Engineer: The target is a CENP-V/GFA domain-containing protein from Pseudomonadota.

Target sequence: MDEKHQGGCFCGKLRYETVGEPTRTAVCHCRYCQLRTGTAFGISVYFNTDQVTFNVAPSKTYSYDTEGGNTVVLTRCANCGTNVSWKMSLEALKDTIGIAGGTFDPPTFWYEVEREVFARSKADFCQVSSPQSFETSPVSKPVREDGGRLKGST

Starting minibinder: NLFFKKSKKRVDALIKLAAKALHELLKIIPTGKNKKQHKELNALLSEAMVIAFDIDDLVDKGDEENIEKINELFEEFEEKWEQVEEAAN

Computed backbone of the complex, before any changes:
């Protein structure tokens, strides 16, 4: 029997339900995740798109390219701005949806964090308890260096 | 340099091998029966991919001082791949 978990944005208007286990989980230290969240890292909980159902709610998107050559399209609640999910352009990931791991209803962190990625950009005060740590990403090789404020920390 | 040319062909093949396996795994939804194997293979294949990317980076740089490290990384990949094959059974 596959477990169901619900979550959504701060104001409660944009809601989702997941069925079964994530296909991949990670803490991501990259600059894009730091900017996306306004925190030291993002928590990425990936599912097959068939595992996730959303209510009909007003949302906004923002699209950006990553150093891995992937285009990410973020979805935020149109009312409160909480980013709840994203989609990616890489062919291997096109049937995958990312869920912002802090947006699940309690027990919010029901999933296991399997790895941290982009540890080269990790803030000095962070320590992540996960079985694997990667300087960049195991899913795709970085194809370009970001400049300025989008570069990883020294 | 013939070493780097041969090494480039070799690492390209390893990336293709590991990427195909990882990408196929990521399409599979973990269930109660296959959950542990899925998690183990995900971890092992992720490590194999990064080893191959590290080889590719050093080969592309073409610095002869890295030849010993490149060979060590090829051995690491083969050891990791044996673990992948064992976990897949």
């Amino acid at each position: 029997m596959d477990e169901k978990h619900q979550g959504g944005c701060f104001c409660g208007k944009l809601r989702y339900e997941t069925v079964g286990e994530p296909t991949r989980t990670a803490v991501c230290h990259c600059r894009y995740c730091q900017l996306r969240t306004g925190t030291a890292f993002g928590i990425s909980v990936y599912f097959n798109t068939d595992q996730v159902t959303f209510n009909v709610a007003p949302s906004k998107t923002y699209s950006y390219d990553t150093e891995g050559g992937n285009t990410v399209v973020l979805t935020r609640c149109a009312n409160c701005g909480t980013n709840v999910s994203w989609k990616m352009s890489l062919e291997a990931l096109k049937d995958t949806i990312g869920i912002a791991g802090g947006t699940f209803d309690p027990p919010t962190f029901w999933y296991e964090v399997e790895r941290e990625v982009f540890a080269r950009s990790k803030a000095d005060f962070c320590q992540v308890s996960s079985p694997q740590s990667f300087e960049t990403s195991p899913v795709s090789k970085p194809v370009r260096e970001d400049g300025g404020r989008l570069k990883g920390s020294t | 340099n013939l070493f780097f040319k041969k090494s480039k062909k070799r690492v390209d093949a390893l990336i293709k091998l590991a990427a195909k396996a990882l990408h196929e795994l990521l399409k599979i939804i973990p269930t109660g029966k296959n959950k542990k194997q899925h998690k183990e293979l995900n971890a092992l294949l992720s490590e194999a991919m990064v080893i191959a990317f590290d080889i590719d980076d050093l080969v592309d740089k073409g610095d002869e001082e890295n030849i010993e490290k490149i060979n060590e990384l090829f051995e690491e990949f083969e050891e990791k791949w044996e673990q992948v094959e064992e976990a897949a059974n």

Analyst: All structures and outcomes here come from computational prediction of the interface, not from measurement.

Engineer: Claim: the Phe53Asn candidate binds better than the starting design. Agree or disagree?

Analyst: Disagree; it is predicted to bind far worse. Phe53, in the binder's second helix, rests against the target's Ser140 and Lys141. With asparagine, no reliable pose emerges, suggesting that this target loop needs a large nonpolar partner.

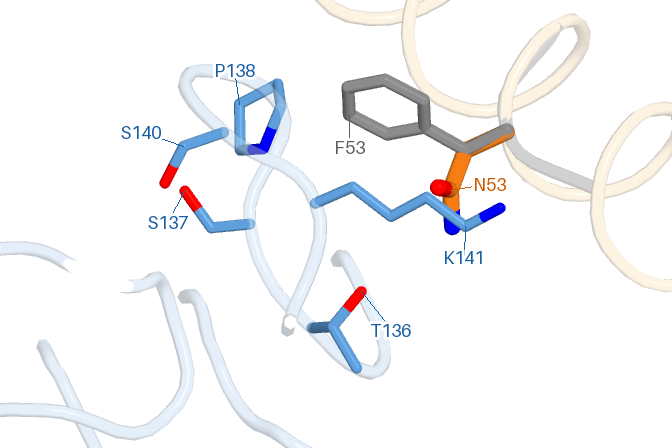
Phe53Asn overlaid on the earlier pose near Pro138, Ser140 and Lys141, with the old side chain gray, the new one orange and target residues blue. Throughout, dashed lines are the polar contacts of just the one model drawn; the description keeps to bonds found in a majority of the models.

Engineer: Does Lys39Arg strengthen binding?

Analyst: Yes, predicted binding improves, and the substitution is kept. In the second helix, lysine forms a salt bridge with the target's Glu112; arginine reaches Glu114 too, probably thanks to its broader charged group. The binder's Asn42 and Ser46 also gain hydrogen bonds to the target's Arg24.

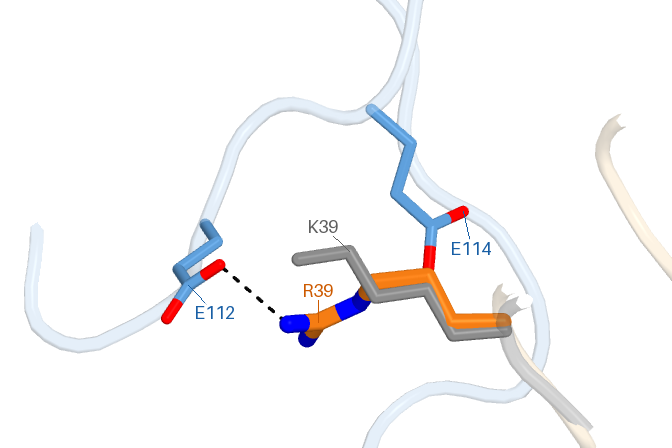
Lys39Arg with the target's Glu112 and Glu114.

Engineer: Would Lys6Glu make binding worse or better?

Analyst: Better, by prediction, so it carries forward. Neither side chain at this first-helix position holds a target contact, leaving the gain without a direct explanation. Elsewhere, the binder's His23 meets the target's Glu91 and its Lys27 gains a backbone hydrogen bond with Asn48, while its Met49 leaves Pro138.

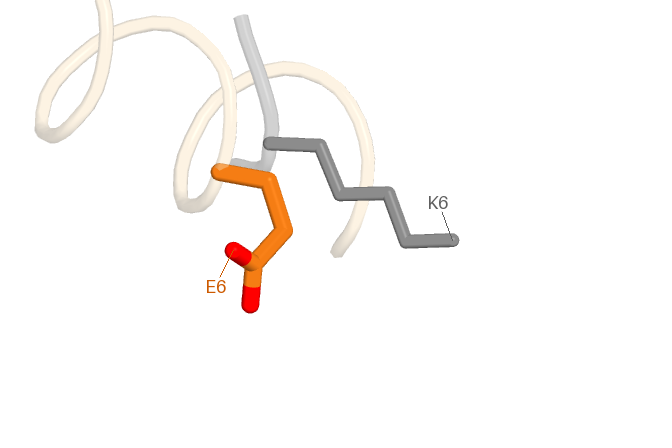
Lys6Glu, with no target residue close enough to draw.

Engineer: What's the verdict on His38Tyr?

Analyst: Unfavorable: weaker predicted binding than the best design so far. Either ring packs from the second helix against the target's Thr23. The binder's Arg39 gains a salt bridge to Glu21, but the target's Asp95, Pro22 and Arg24 lose contacts with His23, Pro30 and Ser46, respectively. The cost may lie in those surrounding shifts.

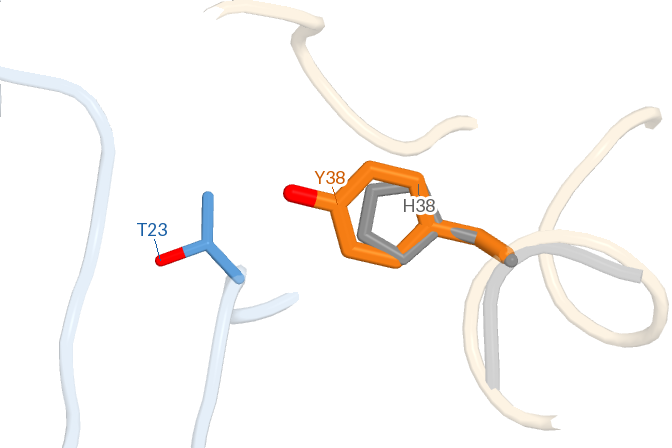
His38Tyr beside the target's Thr23.

Engineer: How does Asp57Glu affect the favorability of binding?

Analyst: It drops sharply in the prediction. Asp57, in the second helix, forms a salt bridge with the target's Lys141, whereas glutamate only grazes it. The binder's Asn42 gains a hydrogen bond to Arg115, but its His23 and Leu26 lose contacts. With charge unchanged, side-chain length seems to matter.

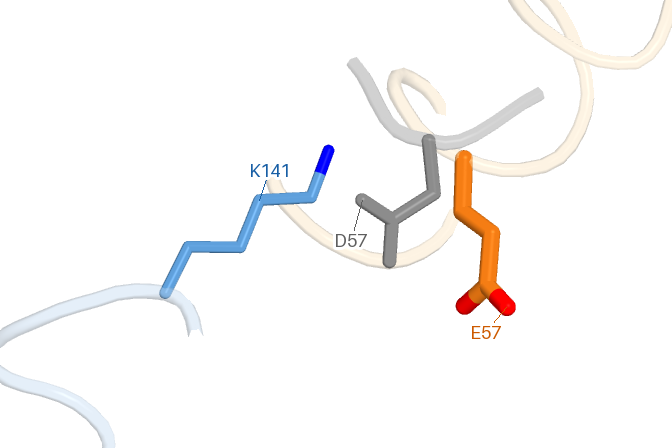
Asp57Glu with the target's Lys141.

Engineer: Should Asn42Gln bind worse than the best design so far?

Analyst: Yes, far worse is the prediction. From the second helix, Asn42 hydrogen-bonds to the target's Thr23 backbone and to Arg24. Glutamine yields no dependable pose, perhaps because its extra carbon carries the amide past those partners.

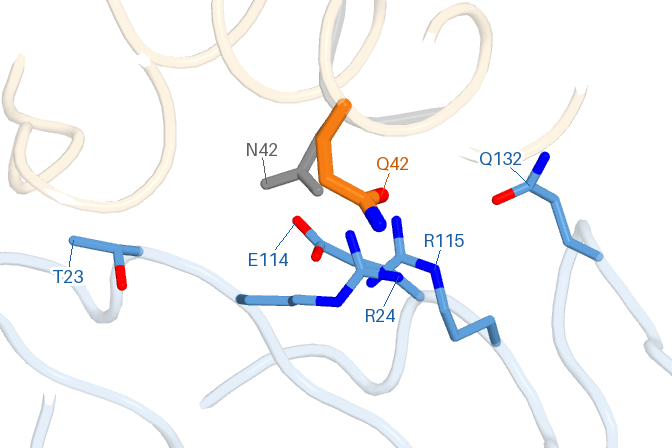
Asn42Gln overlaid on the earlier pose near the target's Thr23, Arg24 and Arg115.

Engineer: Claim: Pro30Glu makes a better binder. Agree or disagree?

Analyst: Disagree; expected binding is much weaker. Pro30, in the loop after the first helix, nestles against the target's Glu21, Pro22 and Thr23. The glutamate candidate cannot be placed with confidence. It may loosen the loop and bring negative charge too near Glu21.

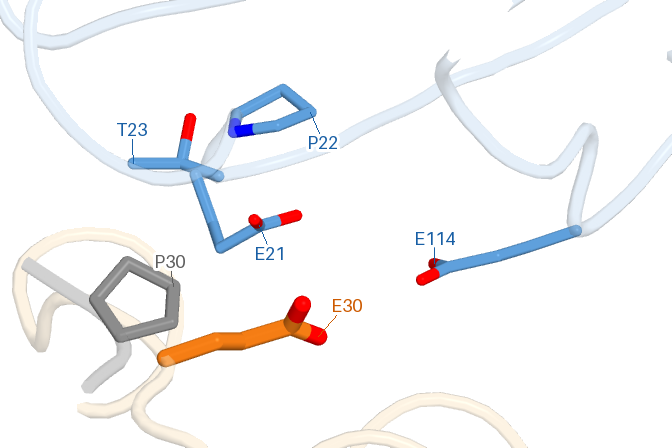
Pro30Glu with the target's Glu21, Pro22, Thr23 and Glu114.

Engineer: Does Ser46Asp strengthen binding?

Analyst: Yes, modelled binding is stronger, making this the best design so far. Serine, in the second helix, hydrogen-bonds to the target's Arg24. Aspartate forms salt bridges with Arg24 and Arg115 while still packing against Phe134 and Pro138, so a compact acid seems to suit this positive patch. The binder's Met49 regains Pro138, though its His23 leaves Glu91.

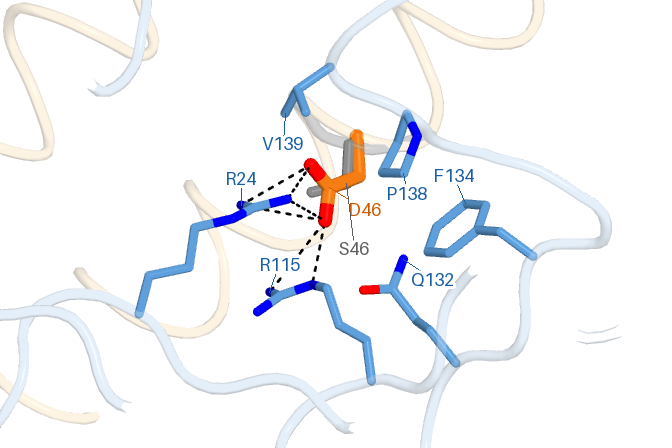
Ser46Asp with the target's Arg24, Arg115, Phe134 and Pro138.

Engineer: With Asp46 in place, would His38Tyr make binding worse or better?

Analyst: Neither; the prediction is about level, and histidine stays. Tyrosine again packs against the target's Thr23, while the binder's Pro30 loses Pro22 and its Lys35 loses a salt bridge to Glu21. The earlier penalty apparently depends on the surrounding sequence.

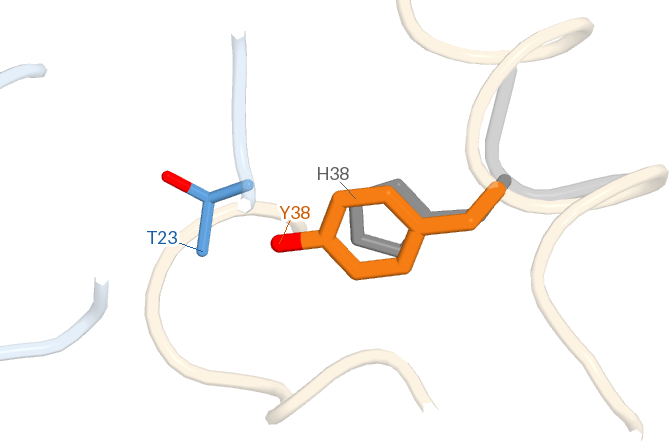
His38Tyr next to the target's Thr23.

Engineer: What's the verdict on Glu40Lys?

Analyst: Indifferent: no real predicted change, and it is not kept. Neither residue at this second-helix position engages the target steadily, which may be why reversing the charge matters little.

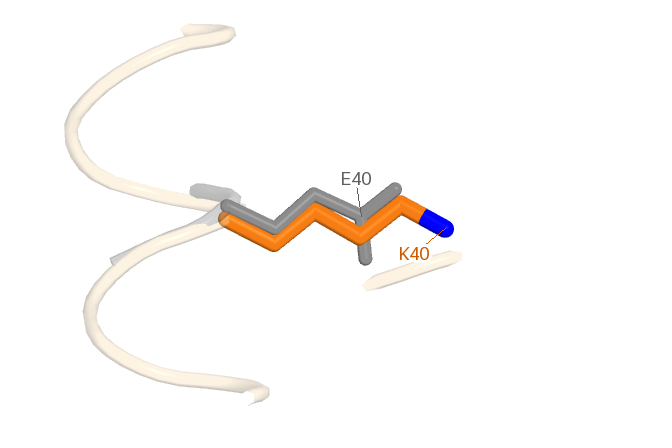
Glu40Lys, with no target residue within drawing range.

Engineer: How does His38Asn affect the favorability of binding?

Analyst: Computed favorability falls steeply. Asparagine loses histidine's contact with the target's Thr23. The binder's Leu26 and Ile29 also lose packing, and its Pro30 trades Glu21 for Gln51. Since tyrosine preserves the Thr23 contact and does less harm, a ring's reach seems useful here.

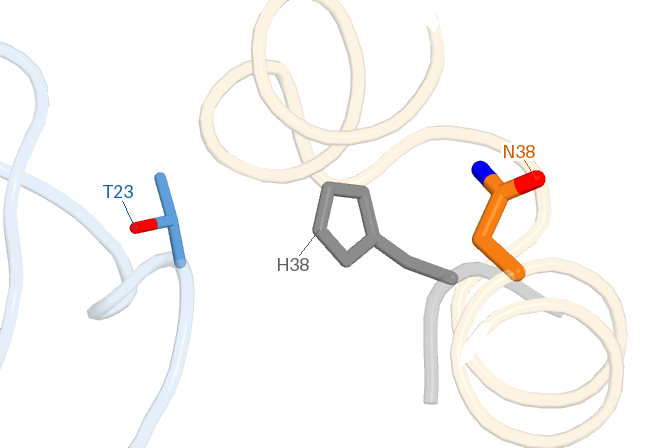
His38Asn and the target's Thr23.

Engineer: Should Leu22Ile bind worse than the best design so far?

Analyst: No, it is expected to bind about equally, and leucine remains. Both pack from the first helix against the target's Ala92, a small nonpolar contact that appears to accept either branching pattern.

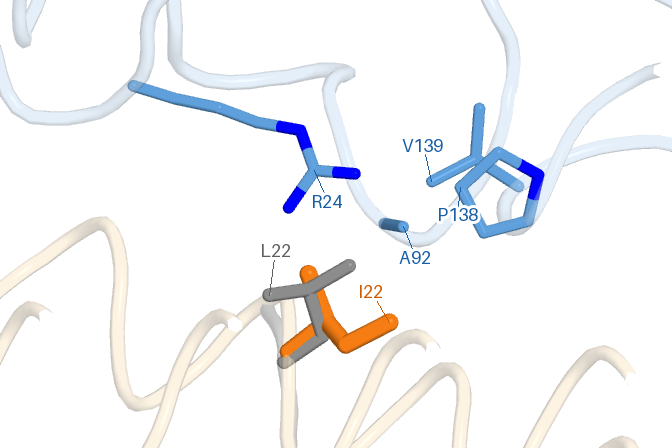
Leu22Ile with the target's Arg24, Ala92, Pro138 and Val139.

Engineer: Claim: Asp46Trp improves on the best design so far. Agree or disagree?

Analyst: Disagree; it is predicted to be far worse. Tryptophan spreads over the target's Arg115, Val117, Phe134 and Ser137 through Val139, but gives up the salt bridges to Arg24 and Arg115. The binder's Asn42 gains a hydrogen bond to Arg115, while Leu22, His23 and Leu26 lose contacts. Broader packing seemingly cannot replace the charge pairing.

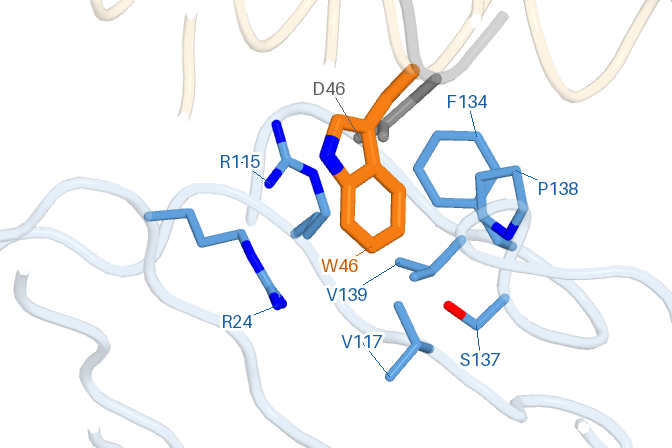
Asp46Trp among the target's Arg24, Arg115, Val117, Phe134 and Pro138.

Engineer: Does Leu26Ala strengthen binding?

Analyst: No, predicted binding weakens. Leu26, in the first helix, lies against the target's Thr23, Arg24 and Thr96. Alanine only brushes Thr23, Asn48, Ala92 and Thr96, probably leaving that space underfilled.

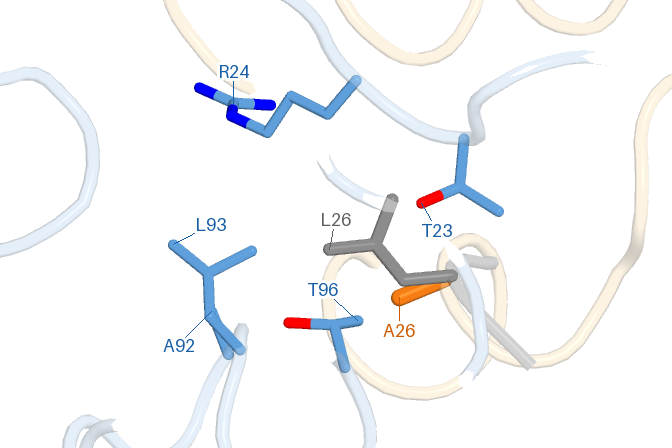
Leu26Ala with the target's Thr23, Arg24, Ala92 and Thr96.

Engineer: Would Phe53Lys make binding worse or better?

Analyst: Much worse, in the model. Phenylalanine now covers the target's loop from Pro138 to Lys141, while lysine finds no lasting contact. The pose shifts, and the binder's Asp57 loses its salt bridge to Lys141. As with asparagine, removing the ring seems to cost an anchor; repulsion from Lys141 may add to that.

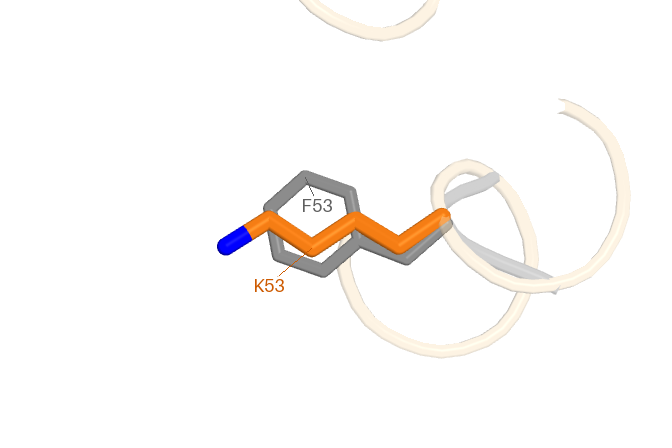
Phe53Lys with the old binder overlaid on the new pose and no target residue near enough to draw.

Engineer: What's the verdict on Asn42Asp?

Analyst: Unfavorable: far weaker predicted binding. Aspartate forms salt bridges with the target's Arg24 and Arg115, but loses the hydrogen bond to the Thr23 backbone and sits near the negative Glu114. The binder's His23 regains Glu91, and its Leu26 loses Thr96. Together with glutamine's result, this suggests the site needs both asparagine's length and its neutral amide.

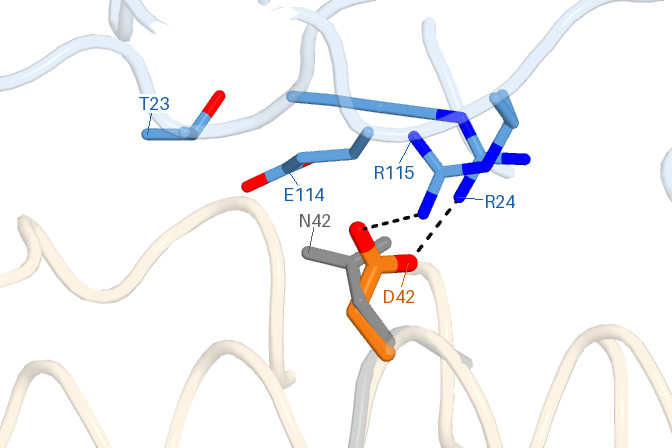
Asn42Asp with the target's Thr23, Arg24, Glu114 and Arg115.

Engineer: How does Asp46Lys affect the favorability of binding?

Analyst: Predicted favorability plunges, and no trustworthy pose is found. Lysine would put a positive charge where aspartate pairs with the target's Arg24 and Arg115, making repulsion a likely cause.

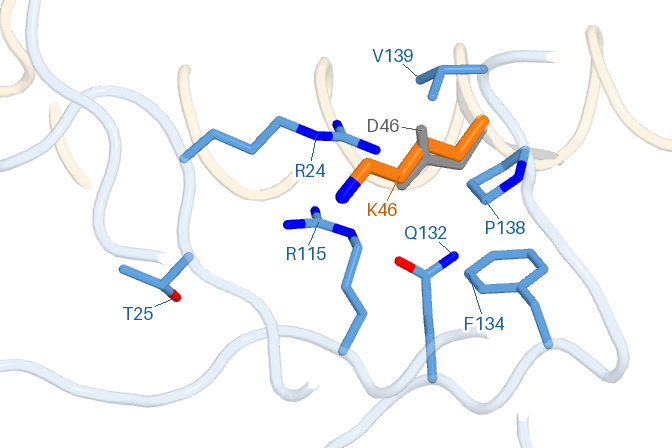
Asp46Lys overlaid on the earlier pose near the target's Arg24, Arg115, Phe134 and Pro138.

Engineer: Which design is best overall?

Analyst: Lys6Glu/Lys39Arg/Ser46Asp, which is predicted to bind far better than the start, with a confidently modelled interface.

Final sequence: NLFFKESKKRVDALIKLAAKALHELLKIIPTGKNKKQHRELNALLDEAMVIAFDIDDLVDKGDEENIEKINELFEEFEEKWEQVEEAAN

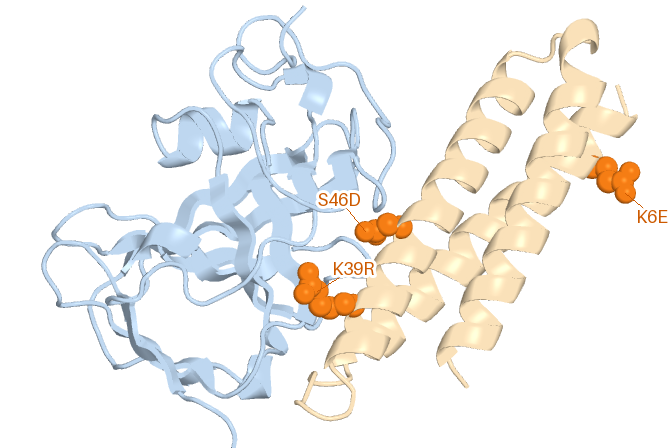
The final complex, with the target pale blue, the binder pale orange and the side chains changed from the start as orange spheres.

Engineer: What does this target want from a binder?

Analyst: The predictions favor well-placed charges: arginine at binder position 39 for the target's Glu112 and Glu114, aspartate at 46 for Arg24 and Arg115, and aspartate at 57 for Lys141. Position 42 prefers asparagine, which hydrogen-bonds to the Thr23 backbone and Arg24. Glutamate at 6 also helps, for reasons the contacts leave unclear.

For packing, they favor phenylalanine at 53 against the Pro138 to Lys141 loop, and leucine at 26, proline at 30 and histidine at 38 around Thr23. Positions 22 and 40 tolerate the substitutions tried.

They argue against bulk or positive charge at 46, longer side chains at 42 or 57, acids at 30 or 42, smaller side chains at 26 or 38, and polar replacements for the ring at 53.